# Designing a minibinder for a Planococcaceae rRNA methyltransferase

The target is an rRNA methyltransferase from Planococcaceae, possibly a single domain of it.

Target sequence: MWVSHNGKLVHMKDASRHRYKTYIKEDVLANLKELAAAHHTEVGYLLENGVMHLLEEDALTLPKQPRCAKKEFRTTMDAALFNTLTARAKQLGVPINRLLQEAVHYIDIGTVKRKDYRYRIESLK

Starting binder: GLSPEVQRLMRELLRRAGSMRNFIEGQVRHWIRRYRRAGDPRAADRRIRRRALQYLAYFRRHHQ

Predicted complex (target, then binder):
Amino acid sequence: MWVSHNGKLVHMKDASRHRYKTYIKEDVLANLKELAAAHHTEVGYLLENGVMHLLEEDALTLPKQPRCAKKEFRTTMDAALFNTLTARAKQLGVPINRLLQEAVHYIDIGTVKRKDYRYRIESLK
Amino acid sequence: GLSPEVQRLMRELLRRAGSMRNFIEGQVRHWIRRYRRAGDPRAADRRIRRRALQYLAYFRRHHQ
Repeated sequence: MWVSHNGKLVHMKDASRHRYKTYIKEDVLANLKELAAAHHTEVGYLLENGVMHLLEEDALTLPKQPRCAKKEFRTTMDAALFNTLTARAKQLGVPINRLLQEAVHYIDIGTVKRKDYRYRIESLK
Repeated sequence: GLSPEVQRLMRELLRRAGSMRNFIEGQVRHWIRRYRRAGDPRAADRRIRRRALQYLAYFRRHHQ
């Protein structure tokens, strides 16, 4: 999606977004919310960043996870990326949610996209 | 093994993590796991360095 007026042209690729729900450890979700606020981003963008880097991994090792309290969290990601994630989960014979939980470890905080489309629009006026 | 610089950065990161210590321990464990499997150990060492510095910059901004 193009966001542009009276100054700098801001090219935001408006990709189709897939809505999904996941189940995340309560303390991890709290930490992701803190990181998202501090880095002017959203938890969904953090997870998307992690999935992108997880899917670049040639060989995944999925450690056994202890049982723990998890919270339902609803968000979106790029639809093509979600399709790739789904295919990878099928290839590995694991639920999608297991890869989403593992993706937290793959977050590269320095490259996560920001939620600046809104503040950008307001600053253009 | 991991370079002395990266080992120092990981220790400092754990010291500064505060309420996020458990989360950071998970990240560090994951980085070490990937390093042990890396085909190019020096590239893996550099990746860990970059990620540790990014988190440290965050904690330094919010340490106060």

All structures and binding outcomes here are computed, and none has been tested by experiment.

## 1. Met20Ala and Gln54Met

Would this candidate bind better or worse than the starting design?

Result: Worse, by prediction.

The binder's loop residue Met20 rests against target Asn31, Glu34 and Leu35, while Gln54 in helix 3 meets target Gly110. The candidate cannot be placed reliably on the target. Alanine probably leaves too little nonpolar surface at position 20, but either substitution could be responsible.

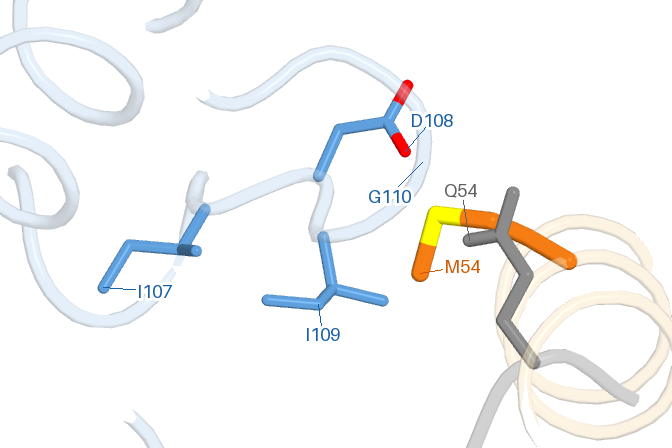
Gln54Met near target Ile107, Asp108, Ile109 and Gly110, with the old side chain gray, the new one orange and target residues blue. Here and below, any dashes link polar atoms that lie close in one sampled model; the text goes by what most predictions agree on, which may be fewer bonds.

## 2. Arg51Ile and Arg61Asn

How would you characterise the effect of this pair?

Result: Predicted binding is essentially unchanged.

Both helix 3 arginines only graze the target, and neither replacement keeps a steady contact. The binder shifts: its Gln27 gains a hydrogen bond to the backbone of target Ile107, while its Arg33 loses a salt bridge to target Glu102 and some packing disappears. These changes may cancel. The starting sequence remains the working design.

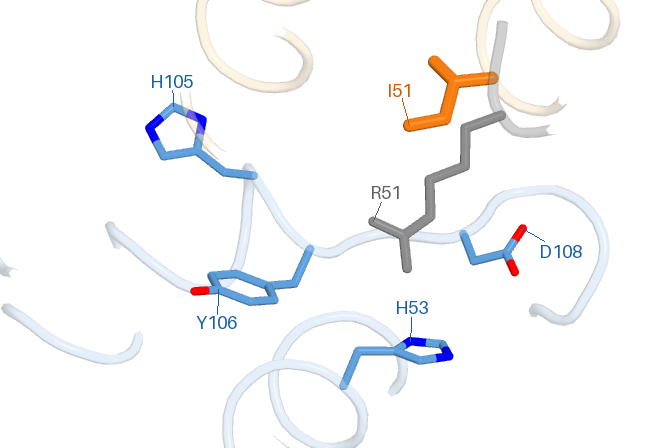
Arg51Ile with target His53, His105, Tyr106 and Asp108.

## 3. His30Asn

If only improvements are worth making, does His30Asn qualify?

Result: It qualifies; predicted binding rises greatly.

In helix 2, the binder's His30 lies against target His105 and Tyr106. Asparagine keeps that packing and adds a hydrogen bond to the His105 backbone, which its compact amide seems well sized to reach. Binder Arg33 also gains a hydrogen bond to target Tyr106, while leaving Pro63. This becomes the working design.

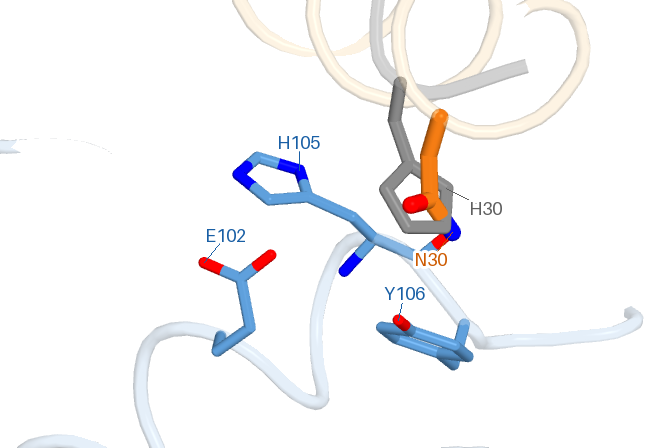
His30Asn with target Glu102, His105 and Tyr106.

## 4. Ala38Ser and Arg51Leu

Do these substitutions push affinity up or down?

Result: Far down, in the model.

Binder Ala38 sits in a loop without steady target contact, whereas Arg51 now forms a salt bridge with target Asp108. Leucine cannot supply that charge, but the candidate has no dependable pose to inspect, and the two effects cannot be separated.

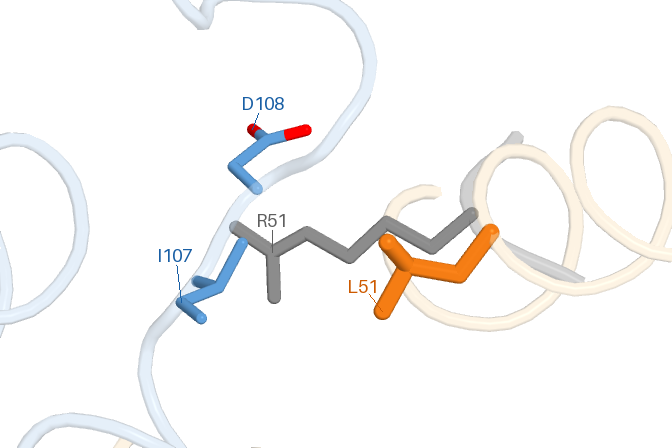
Arg51Leu, laid onto the earlier design's pose, near target Ile107 and Asp108.

## 5. Phe23Lys and Tyr58Phe

What is the verdict on this pair?

Result: Strongly detrimental, by prediction.

The binder's Phe23, in helix 2, nestles against target Asn31, Leu35 and Val104. Its Tyr58, in helix 3, lies along target Glu34, Leu35, Ala38 and His39 and hydrogen-bonds to Glu34. No convincing complex emerges. A charged lysine in a largely nonpolar patch is a plausible cause, though the tyrosine hydroxyl disappears too.

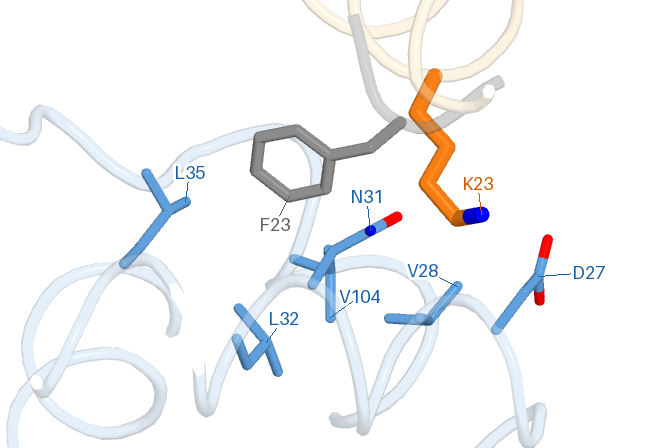
Phe23Lys, laid onto the earlier design's pose, among target Asp27, Val28, Asn31, Leu32, Leu35 and Val104.

## 6. Gly39Pro and Arg51Leu

Would this candidate bind better or worse than the working design?

Result: Better, by prediction.

Binder Leu51 packs against target Asp108, and binder Arg47 takes over the salt bridge. Binder Gln54 gains packing on target Ile109 as Tyr55 loses it, and Arg33 gives up its bond to target Tyr106. Pro39, like the glycine, makes no steady contact, but may stiffen the binder's loop.

Since Arg51Leu also appears in candidate 4, its accompanying substitution evidently matters. Both substitutions here enter the working design, with neither credited alone.

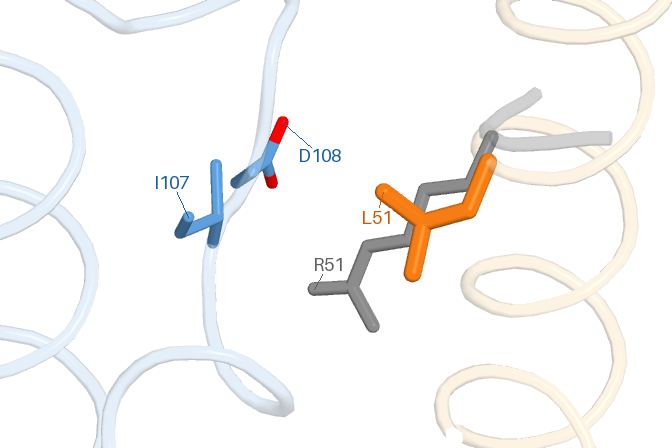
Arg51Leu beside target Ile107 and Asp108.

## 7. Asn30Glu

How would you describe binding after Asn30Glu?

Result: Severely impaired, in the model.

Binder Asn30 hydrogen-bonds to the backbone of target His105; with glutamate, no reliable pose is found. Glutamate is longer, cannot donate a hydrogen bond when charged, and would bring negative charge near target Glu102. Any of these could explain the loss.

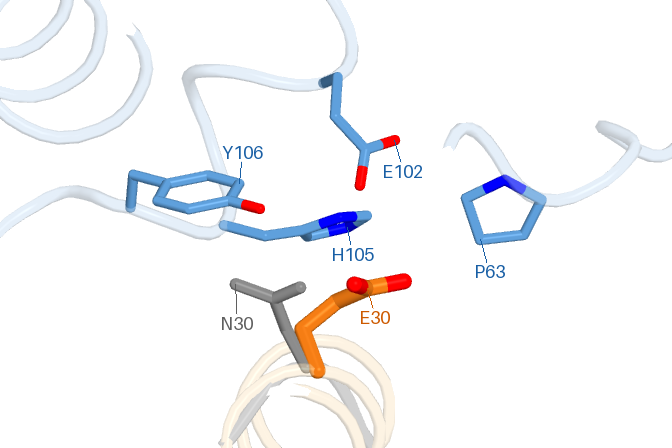
Asn30Glu, laid onto the earlier design's pose, near target Pro63, Glu102, His105 and Tyr106.

## 8. Phe23Leu and Tyr58Asp

Does this pair earn a place as an improvement?

Result: It does not; predicted binding falls sharply.

Binder Phe23 spans target Val28, Asn31, Leu32, Leu35 and Val104, but leucine reaches only Val104. Binder Asp58 hydrogen-bonds to and packs against target His39, abandoning Glu34, Leu35 and Ala38. The binder shifts, gaining contacts elsewhere but losing salt bridges to target Glu102 and Asp108. The smaller side chains apparently cannot cover the surface that the rings do.

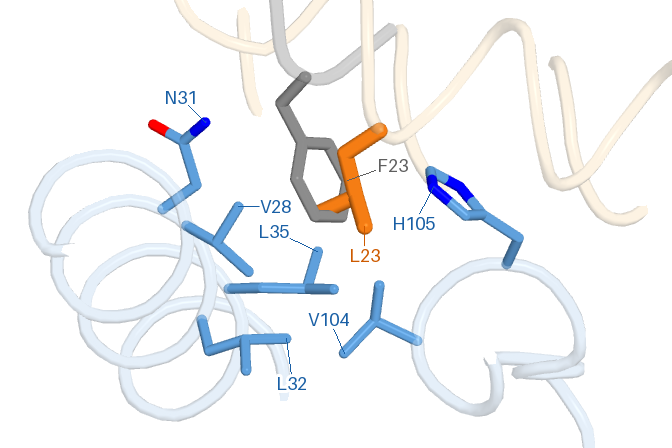
Phe23Leu with target Val28, Asn31, Leu32, Leu35, Val104 and His105.

## 9. Ser19Met and Arg37Lys

Which way do you expect affinity to move?

Result: Down, by prediction.

The binder's loop position 19 only brushes target Asn31, whether serine or methionine. Its Arg37, in helix 2, hydrogen-bonds to target Thr61, whereas lysine merely skims Ala59 and Thr61. Arginine's longer reach may matter, though its effect is not isolated.

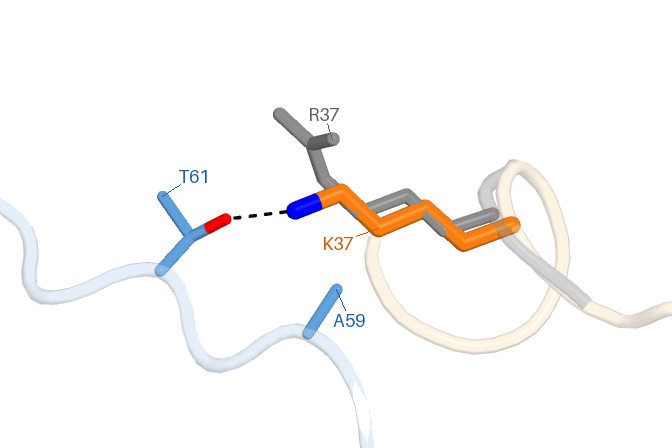
Arg37Lys near target Ala59 and Thr61.

## 10. Arg34Gln and Tyr58Phe

How would you judge these substitutions?

Result: Highly detrimental, in the model.

Binder Arg34, in helix 2, packs against target Glu57 and Tyr106 and forms a salt bridge with Glu57. Neutral glutamine hardly reaches either. Binder Phe58 keeps the ring's packing but cannot hydrogen-bond to target Glu34. Both losses may contribute, and a new bond from binder Gln27 to target His105 does not offset them.

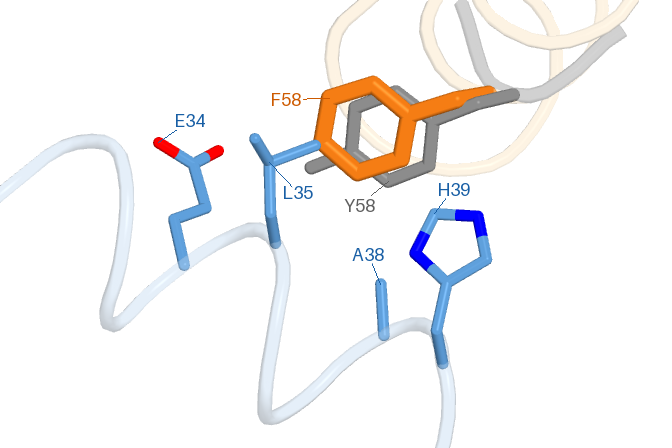
Tyr58Phe against target Glu34, Leu35, Ala38 and His39.

## 11. Gly26Asn and Arg33Val

Would this candidate outperform the working design or fall behind it?

Result: It is predicted to fall far behind.

In the binder's helix 2, Asn26 packs against target His105, which glycine scarcely meets. However, Val33 loses Arg33's packing on target Thr61 and Pro63 and its salt bridge to Glu102. That loss is the likelier cause, and valine also suits helices poorly, but the substitutions are only tested together.

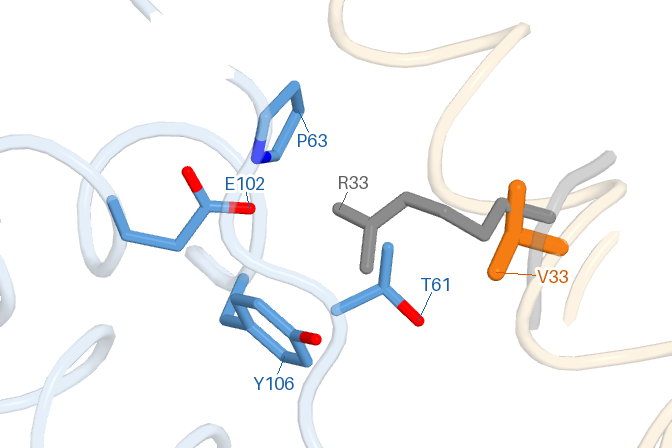
Arg33Val with target Thr61, Pro63, Glu102 and Tyr106.

## 12. Ala57Asp and Phe59Leu

What happens to binding with this pair?

Result: Predicted binding improves.

Neither helix 3 position holds a steady target contact, before or after. Elsewhere, binder Asn22 gains a hydrogen bond to target Asp27 and binder Arg37 a salt bridge to target Glu57, while binder Tyr58 loses its bond to target Glu34. The effect seems indirect, and the contacts do not reveal how it arises. Both substitutions join the working design.

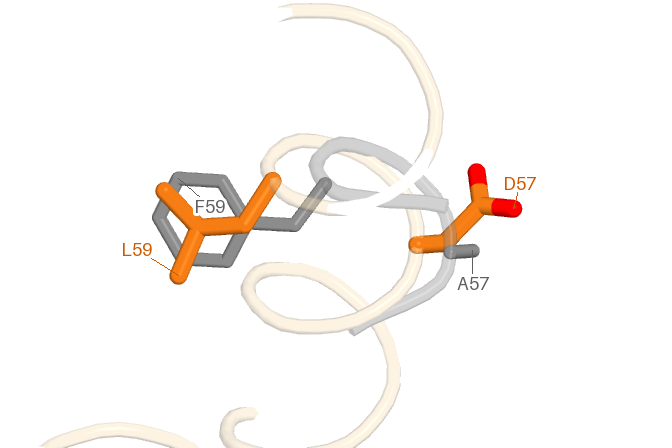
Ala57Asp and Phe59Leu, with no target residue close enough to be drawn.

## 13. Met20Ala and Gln54Ile

On a budget for improvements only, does this pair qualify?

Result: It does not; predicted binding drops steeply.

Binder Met20 covers target Asn31 and Leu35, and binder Gln54 leans on target Ile109. As in candidate 1, no trustworthy pose results. The shared Met20Ala is the natural suspect, but both candidates also remove Gln54.

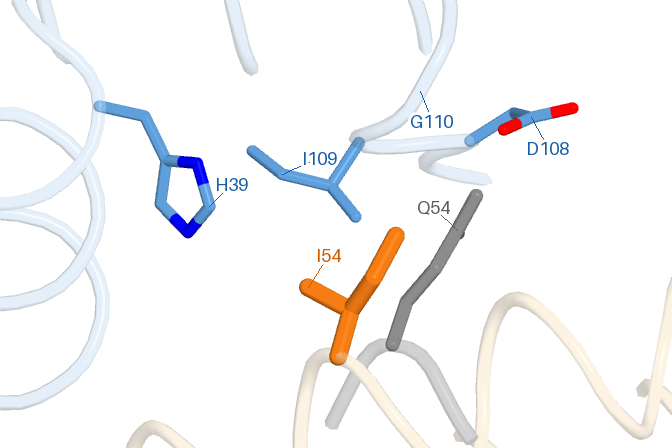
Gln54Ile near target His39, Asp108, Ile109 and Gly110.

## 14. Tyr55His

Does Tyr55His raise or lower affinity?

Result: It lowers predicted affinity greatly.

Binder Tyr55, in helix 3, packs against target Leu35. With histidine, the model finds no secure placement. The smaller, more polar ring probably covers leucine poorly, and may also weaken the binder's own packing.

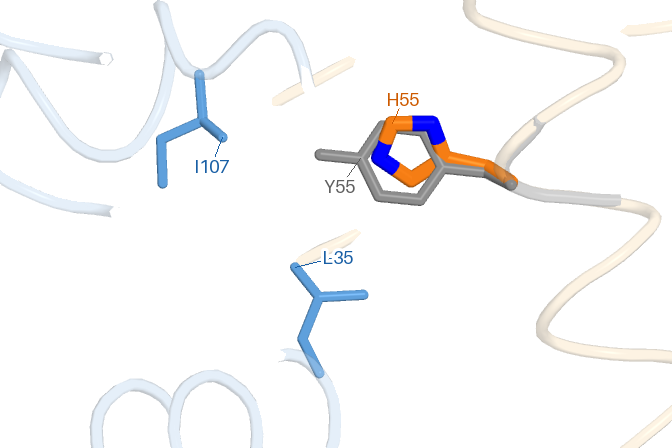
Tyr55His near target Leu35 and Ile107.

## 15. Arg34Lys

What is your verdict on Arg34Lys?

Result: Very detrimental, by prediction.

Binder Lys34 keeps the salt bridge to target Glu57 but loses the packing on Tyr106. Despite gains elsewhere, binder Arg33 loses target Pro63 and Glu102, and binder Phe23 loses target Leu32. Charge alone seems insufficient: neither lysine nor the earlier glutamine lies against Tyr106 as arginine, with its flat guanidinium group, does.

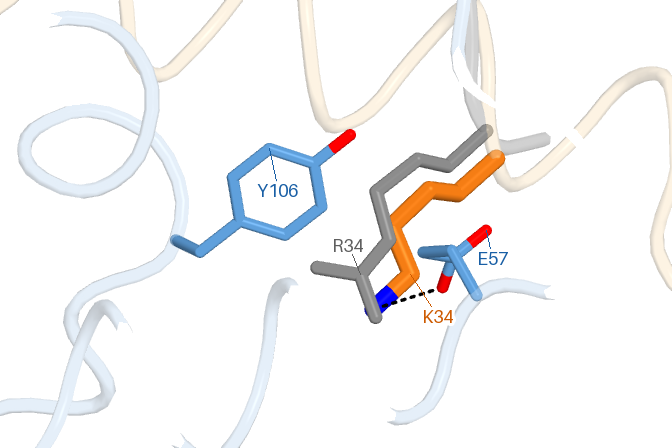
Arg34Lys with target Glu57 and Tyr106.

## 16. Asn30Tyr

Would Asn30Tyr bind better or worse than the working design?

Result: Far worse, by prediction.

Binder Tyr30 packs on target Glu102 and His105 and hydrogen-bonds to Glu102, but gives up the His105 backbone bond and the Tyr106 packing. Binder Arg37 also loses its salt bridge to target Glu57. With histidine and glutamate also trailing asparagine, the site appears to prefer a small, neutral amide.

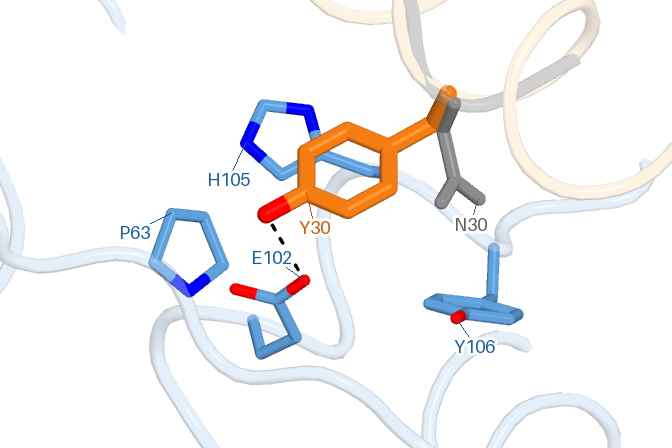
Asn30Tyr with target Pro63, Glu102, His105 and Tyr106.

## What the target wants

The best design is candidate 12, carrying His30Asn, Gly39Pro, Arg51Leu, Ala57Asp and Phe59Leu. It has a confidently modelled interface and is predicted to bind far better than the start.

Final binder: GLSPEVQRLMRELLRRAGSMRNFIEGQVRNWIRRYRRAPDPRAADRRIRRLALQYLDYLRRHHQ

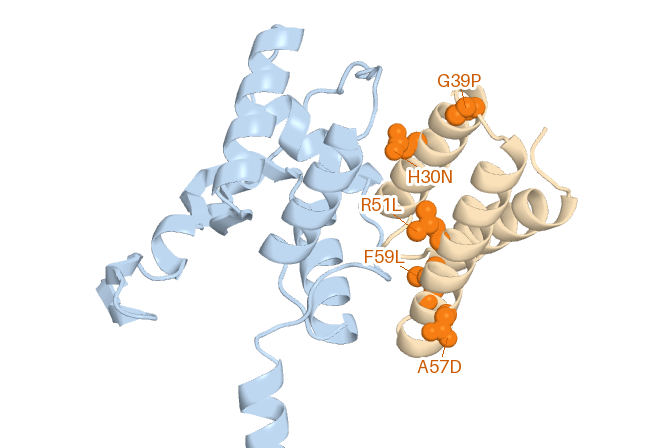
The final complex, with the target pale blue, the binder pale orange and side chains that differ from the start as orange spheres.

The predictions favor large nonpolar or aromatic side chains around target Leu35: binder Met20, Phe23, Tyr55 and Tyr58. Only Tyr55 is tested alone, and Tyr58's ring may matter more than its hydrogen bond, which the best design lacks.

Along binder helix 2, they favor amides that reach the target backbone: Asn30 at His105, the clearest single gain, and Gln27, never varied, at Val104. They also favor arginines facing acidic residues, with binder Arg33 at target Glu102 and binder Arg34 and Arg37 at target Glu57. In helix 3, binder Arg50 pairs with target Asp108, and leucine can serve at neighbouring position 51.

The models argue against shrinking or charging the side chains around target Leu35, placing bulk or negative charge at binder position 30, and replacing the interface arginines of helix 2, even with lysine.